The target is a putative restriction endonuclease domain-containing protein from Rhodoplanes elegans, and the sequence shown may be one domain of it. Its site is an exposed β-strand edge with a largely hydrophobic surface formed by the neighboring helices.

Target sequence: MTTRCSVQMDRAAFLAWAERQEENHEFVHGNVVRLAPRTRGHALIAFDLFRALDGRVDHDIWTVLPKFGIDVGPSTIRFPDIVVDPADGPTTDRTATAPVFLAEVMSPSSERIDLGDKAAEDLTLPSLGTYLVVAHDEVKVWV

Starting minibinder, 65 residues: MEKEFYATSSEDVEIYDEDDNDVAIKLKKNEEKESFKVRLYDEDGEEILDLTLRNKNLLIRLIEK

Computed backbone of the complex, before any changes:
């Protein structure tokens, strides 16, 4: 479940504030948006994606970052489940420098699959070549 | 130019790029292990990923710029 907050911030204020929070948040058009906690199914898929990508990339050139910030615009920072970025970014950076691959794991029960809005905004990143969305069922009751 | 491909859980699924008839997504379900073997390809036919995803059901949306 994602809870929208009406607090307006600039980018720097958001990043400083988010660092102190135990829960994950995004920065969407100046607003702080709390992200739903991950299910076990979400975590398993995200890990499988991370492992596969990390095993394929040349680590002298690329790094695979789990749940790392991307700047979509001056007032929007997203945190996809997987970001592939150049390996040479400063370790103090809070957002990716030139992400080439993004992956997002979504659960139908928490939100409708975002086949439009998030993808459209993230795809404006000039560096981005591939955007992957994996949606999965929640665990069914009788199992 | 953006291309979008969708695959949903089924037994064995191959999704093709309409323009060049190359495969974009291969998905093979393993019901015993509740998992999917997933292969993704770019527009040149080069493999992007080959992995096993652990879940009962998946929907995959792949977008290439």
């Amino acid at each position: 479940m994602t809870t929208r907050c009406s607090v307006q911030m600039d980018r720097a204020a958001f990043l400083a504030w988010a660092e102190r929070q135990e829960e994950n948040h995004e920065f969407v058009h100046g607003n702080v948006v709390r992200l739903a906690p991950r299910t076990r199914g979400h975590a398993l898929i995200a890990f499988d994606l991370f492992r596969a990508l990390d095993g394929r990339v040349d680590h002298d050139i690329w790094t695979v970052l789990p749940k790392f910030g991307i700047d979509v615009g001056p007032s929007t920072i997203r945190f996809p489940d997987i970001v592939v970025d150049p390996a040479d970014g400063p370790t103090t950076d809070r957002t990716a420098t030139a992400p080439v691959f993004l992956a997002e794991v979504m659960s139908p029960s928490s939100e409708r699959i975002d086949l439009g809005d998030k993808a459209a905004e993230d795809l404006t990143l000039p560096s981005l070549g591939t955007y992957l969305v994996v949606a999965h069922d929640e665990v069914k009751v009788w199992v | 130019m953006e291309k979008e491909f969708y695959a949903t859980s089924s037994e064995d699924v191959e999704i093709y790029d309409e323009d060049d008839n190359d495969v974009a997504i291969k998905l093979k379900k393993n019901e015993e292990k509740e998992s999917f073997k997933v292969r993704l390809y770019d527009e040149d036919g080069e493999e992007i990923l080959d992995l096993t995803l652990r879940n009962k059901n998946l929907l995959i949306r792949l977008i290439e710029k």

Every structure and outcome here is predicted, and none rests on a binding measurement.

In the starting model, binder strand 6 pairs with the target's edge through backbone hydrogen bonds from binder L59, R61, I63 and K65 to target A135, V133, Y131 and G129. Binder strand 5 lies against the target helix running through I45 to R56. Each design is made from, and compared with, the best so far, called the baseline.

The first design carries N55A/R61L/E64L, and predicted binding is stronger. Binder L61 gives up arginine's hydrogen bond to the target L115 backbone but keeps the strand pairing and adds nonpolar contact with target V133. Binder L64 still rests on target T130, and loop residue A55 only grazes target H136, each losing a hydrogen bond. Hydrophobic packing may be worth more here than those polar links, although the mutations cannot be separated. All three enter the baseline.

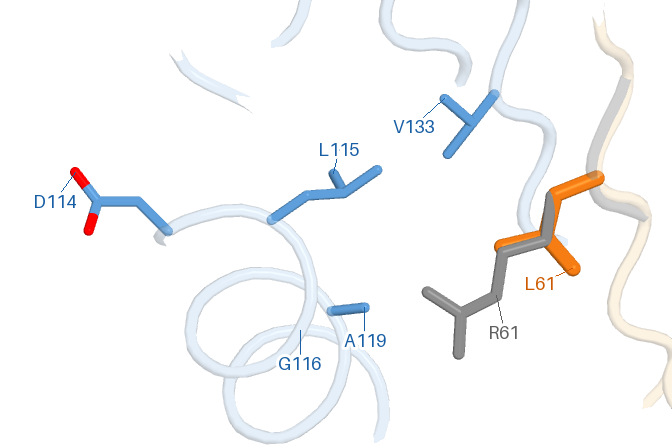
R61L near target L115, A119 and V133, with the old side chain gray, the new one orange and target residues blue. In every panel, a dashed line is a polar contact in that particular model; the description keeps to bonds found in a majority of the models.

With Y6I/D50E/L59F, the modelled interface improves. On strand 6, binder F59 keeps its backbone bond to target A135 and now lies against target A135 and W142, a plausible benefit of a broad aromatic ring. Binder E50 only skims the target helix, and position 6 makes no lasting contact. This becomes the baseline.

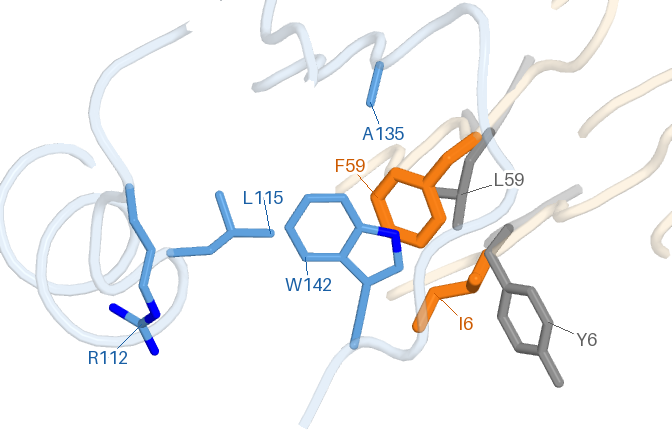
L59F and Y6I, shown with target R112, L115, A135 and W142.

L53F/N57T/L58F is computed to be strongly unfavorable. The binder can no longer be placed reliably, so its new contacts are unknown. In the baseline, binder N57 meets target D137 and V139, while binder L53 and L58 touch the target lightly. Two added rings may crowd this end of the strands, but the loop mutation could also be responsible.

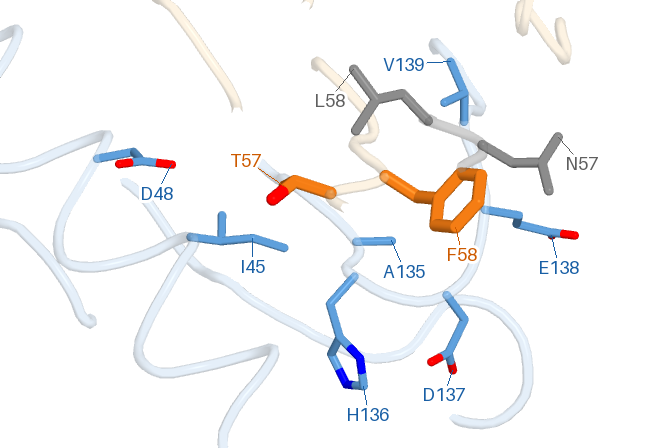
L58F and N57T near target I45, D48 and A135 through V139.

E50I/L53E/K65M is far inferior by the score, and yields no dependable arrangement of the complex. The mutations remove the terminal lysine, which donates hydrogen bonds to the backbone of target L123 and L125, and put a carboxylate near hydrophobic target I45 and V134. Either could be costly.

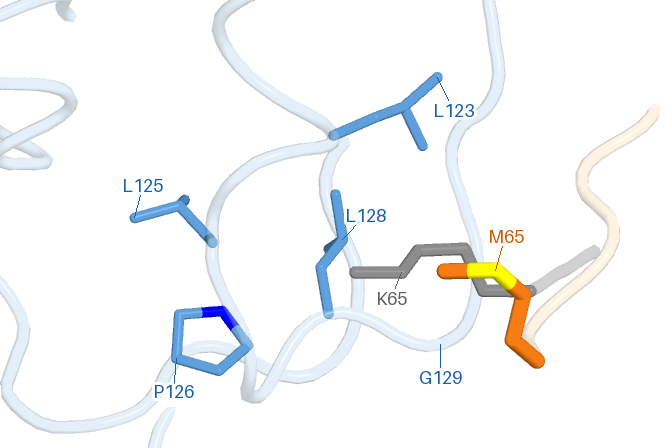
K65M, laid onto the baseline pose, beside target L123, L125, P126, L128 and G129.

For I48E/R54Y/L61F, predicted binding is much weaker. Binder E48 gains contact with target F101 and a hydrogen bond to target T130, and binder F61 keeps leucine's partners. However, binder Y54 cannot form arginine's salt bridge to target D48, and the bridge from binder E47 to target R56 also disappears. Lost charge pairing along the helix is a likely contributor.

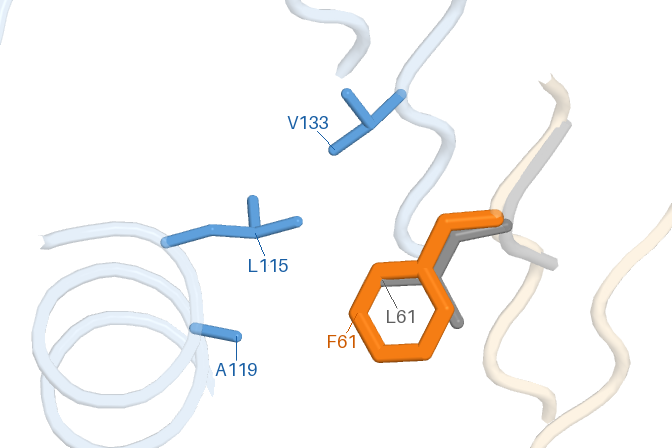
L61F beside target L115, A119 and V133.

I48Y/R54L/I63Y makes the modelled interface deteriorate sharply. Binder Y63 keeps its strand pairing and reaches target A119, but strand 5 loosens: position 48 loses its backbone hydrogen bond to target R56, position 54 its salt bridge to target D48, and L51 its contact with target A52. Extra bulk on strand 6 apparently does not compensate.

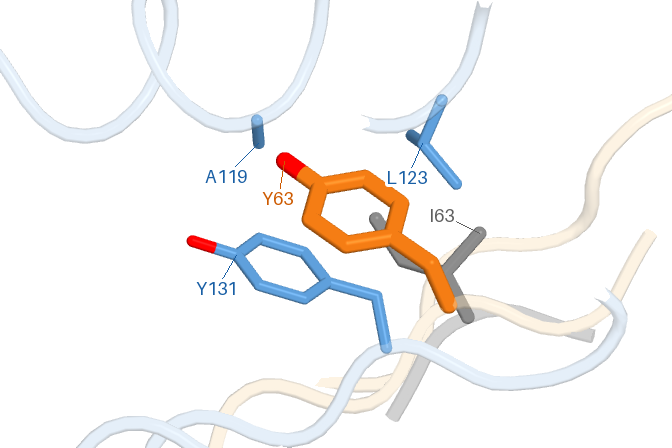
I63Y with target A119, L123 and Y131.

Next comes E47N/L49Q/L58Q, which is computed to be highly unfavorable. The model gives no trustworthy placement. Previously, binder E47 paired with target R56, and binder L49 nestled against target A52 and L53. Neutral asparagine cannot make that salt bridge, and polar glutamine is probably a poor match for the nonpolar patch.

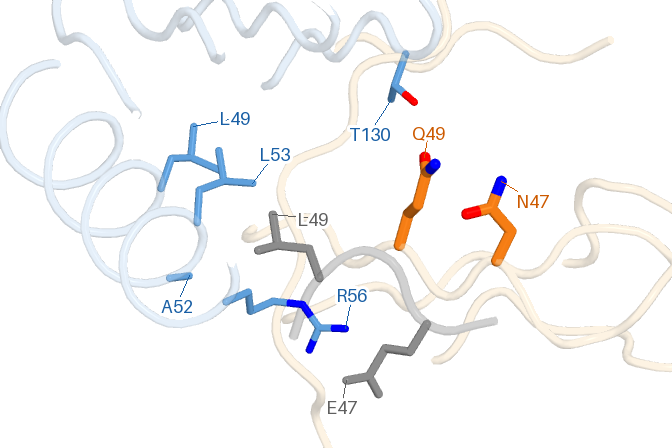
L49Q and E47N, superimposed on the baseline pose, with target L49, A52, L53 and R56.

D19E/L51F/L58V is superior by the score. On strand 5, binder L51 touched target D48, L49 and A52, all on the helix. F51 keeps target L49 and reaches L132 and V134 on the target strand, suggesting that the ring fills the hydrophobic space between helix and strand. Binder A55 and K56 also settle against target H136 and D137. Binder V58 makes only slight contact and E19 nothing steady, so F51 is the likeliest cause, though it is not isolated. All three mutations are carried forward.

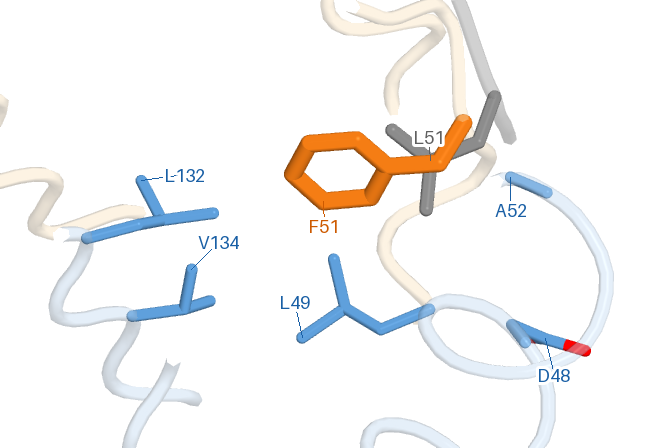
L51F among target D48, L49, A52, L132 and V134.

After L49M/F59V/I63M, predicted binding is weaker. Binder M49 trades target A52 for target L49 and F101, and binder M63 adds target A119, while the smaller V59 no longer reaches target L115. The lost ring or the cost of ordering flexible methionines may outweigh the new contacts. The baseline stays.

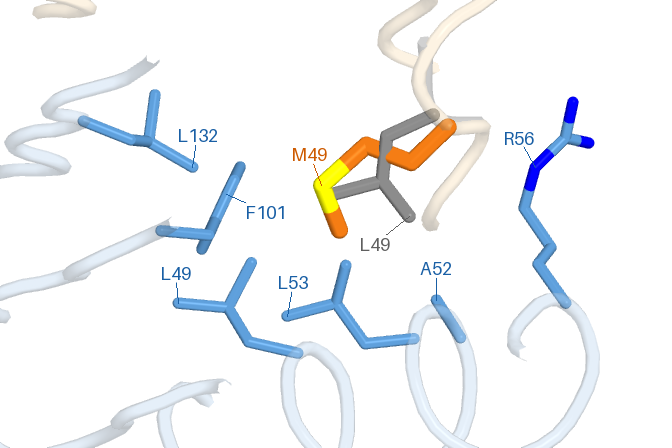
L49M with target L49, A52, L53, F101 and L132.

The design with I48V/E50S/F59R is far inferior by the score. Binder positions 48 and 50 behave much as before. Binder R59 keeps the backbone bond to target A135 but loses phenylalanine's packing against target L115 and A135. This suggests that strand pairing needs support from a nonpolar side chain here.

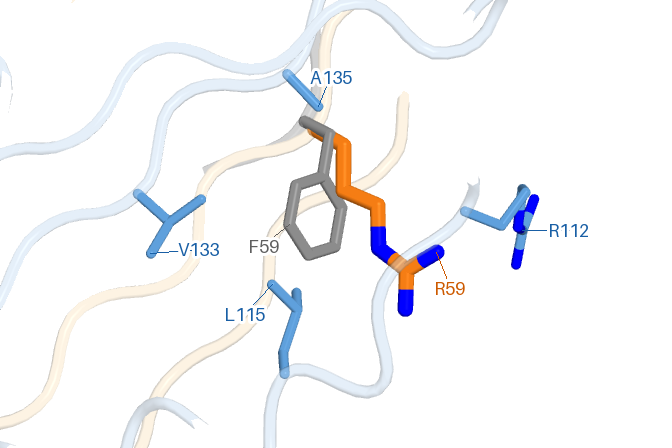
F59R near target R112, L115, V133 and A135.

K29Y/I48L/L53A leaves predicted binding about the same. Binder L48 retains the bond to target R56, which uses the binder's backbone, and position 29 has no steady contact. Binder A53 gives up most of leucine's contact with target I45 and V134, while binder I60 picks up V134. Leucine at binder position 53 seems dispensable in this combination, but the mutations are not adopted.

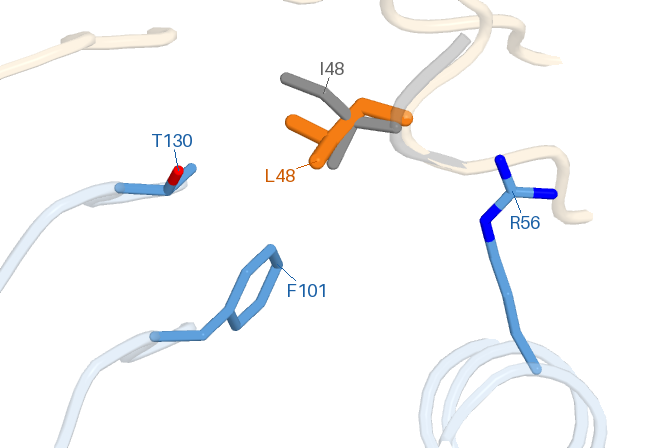
I48L beside target R56, F101 and T130.

K37T/I48L/L53A is likewise computed to be neutral. Binder position 37, on strand 4, has no lasting target contact, and L48 and A53 behave as in the previous design. The repeat supports the inference that this pair is tolerated. The baseline is unchanged.

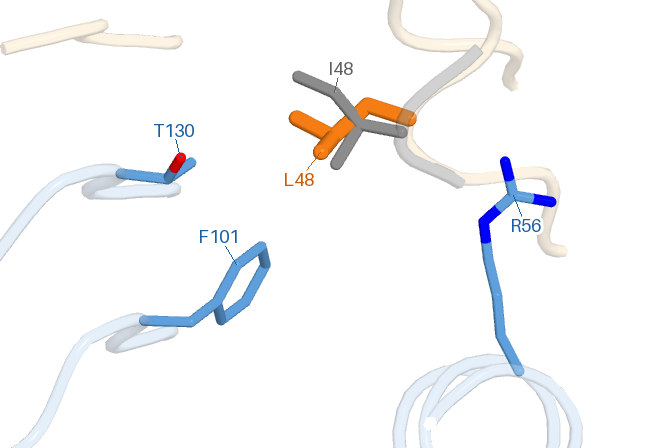
I48L in this design, with target R56, F101 and T130.

With T8E/S9G/Y41F, the modelled interface holds level. These binder positions, on strands 1 and 4, have no persistent contact with the target before or after, so little effect is expected. The mutations are left behind.

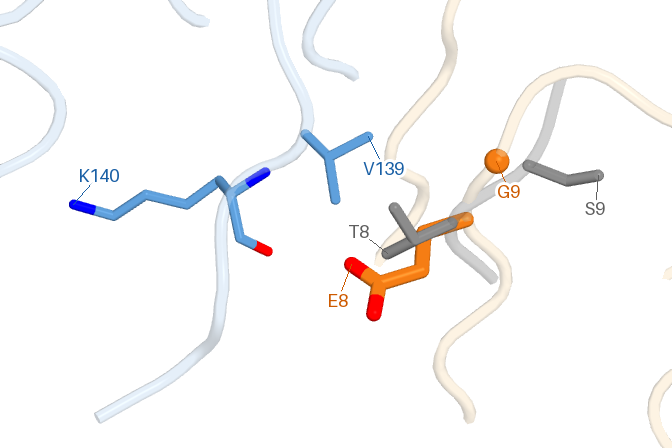
T8E and S9G, shown with target V139 and K140.

F51R/N57K/F59Y makes predicted binding much weaker, with no reliable position for the binder. Arginine replaces the ring lying among target L49, L132 and V134, where burying a charge would be expensive. That is a reasonable suspect, although the loop lysine and the hydroxyl added near target L115 may contribute.

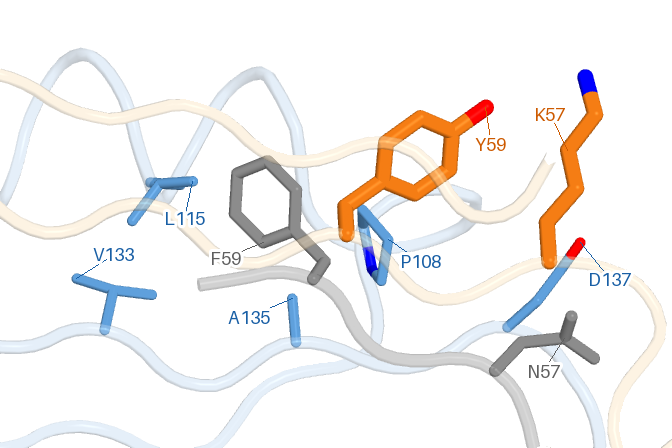
F59Y and N57K with target P108, L115, V133, A135 and D137.

R54F/I60E/K65R is computed to be very unfavorable, and the geometry of the complex is again uncertain. Binder F54 cannot pair with the charge of target D48, and binder E60 brings an acid near target L132 and V133. R65 preserves the binder's terminal positive side chain, but its broader tip may not fit the target backbone as lysine does.

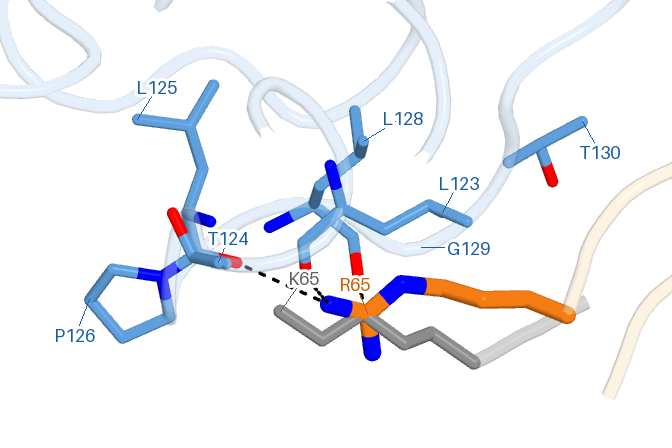
K65R beside target L123 through P126 and L128 through T130.

Under E2K/L49G/E50M, the modelled interface deteriorates greatly. Binder G49 has no side chain to cover target A52 and L53, and neighboring I48 loses its backbone bond to target R56. Glycine may also destabilize strand 5. Binder positions 2 and 50 remain marginal contacts, which points to position 49 as the probable cause.

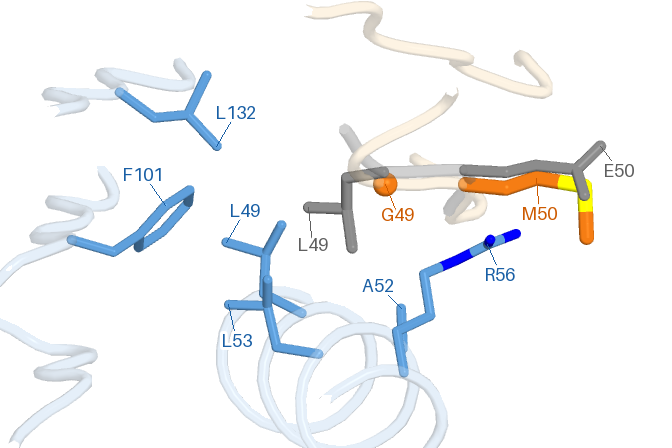
L49G and E50M near target L49, A52, L53 and R56.

E2R/I15V/L61F is about equal by the score and is not kept. Binder R2 leans on target L123, V15 has no steady contact, and F61 meets target L115 and V133 just as leucine does. Phenylalanine therefore appears acceptable at 61, so the earlier loss with I48E/R54Y/L61F more likely comes from its other mutations.

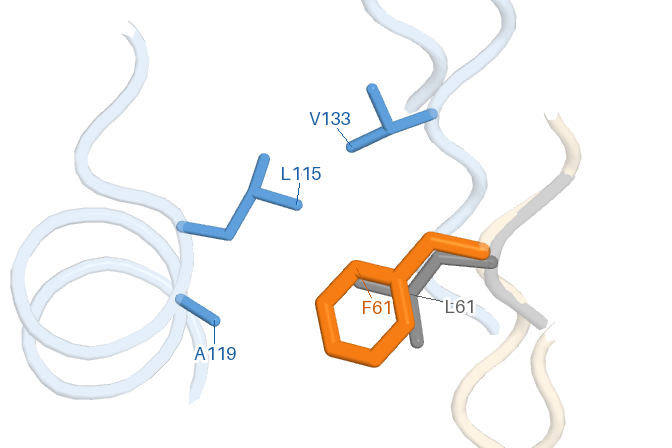
L61F in this design, with target L115, A119 and V133.

For F51R/N57Y/F59H, predicted binding is far weaker. Binder R51 forms a salt bridge with target D48, but leaves target L49, L132 and V134 and approaches the like charge of the target's own R51. Binder H59 loses target L115, while Y57 lies against target D137. A new salt bridge seems a poor exchange for the hydrophobic contacts given up.

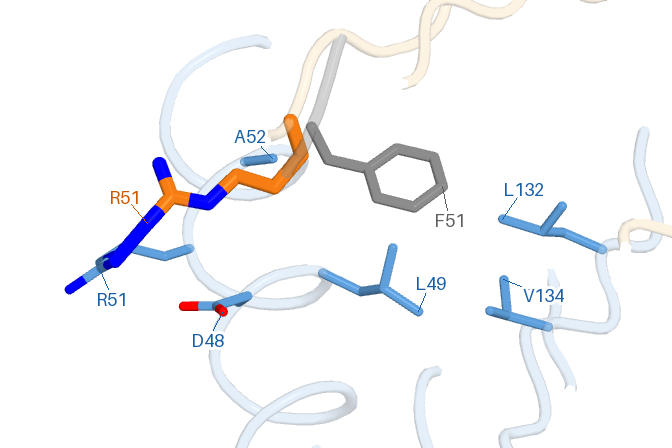
Binder mutation F51R among target D48, L49, R51, A52, L132 and V134.

The best design overall combines N55A/R61L/E64L, Y6I/D50E/L59F and D19E/L51F/L58V. Its predicted binding is far stronger than that of the start, and its interface is modelled with confidence.

Final sequence: MEKEFIATSSEDVEIYDEEDNDVAIKLKKNEEKESFKVRLYDEDGEEILEFTLRAKNVFILLILK

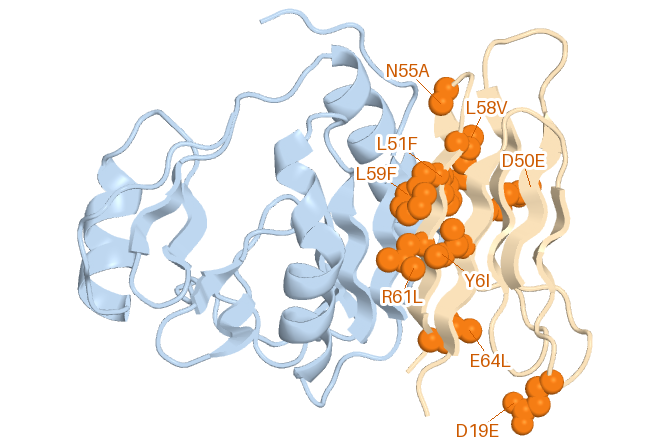
The final complex, with the target pale blue, the binder pale orange and side chains that differ from the start as orange spheres.

The predictions favor a binder that pairs with the target's strand edge through positions 59, 61, 63 and 65 and covers the adjoining nonpolar surface. They favor phenylalanine at 59 against target L115 and A135, leucine or phenylalanine at 61 against target L115 and V133, and retain isoleucine at 63 against target L123 and Y131. Binder K65 finishes the row with hydrogen bonds to the target backbone.

Along the helix, the favored binder has leucine at 49 and phenylalanine at 51, flanked by E47 and R54, which complement target R56 and D48. Alanine at binder position 53 is tolerated together with leucine at 48. The changes to avoid are charged or polar residues at binder positions 49, 51 and 59, glycine at 49, and loss of the flanking salt bridges. Because the mutations come in groups, each of these preferences is an inference across designs.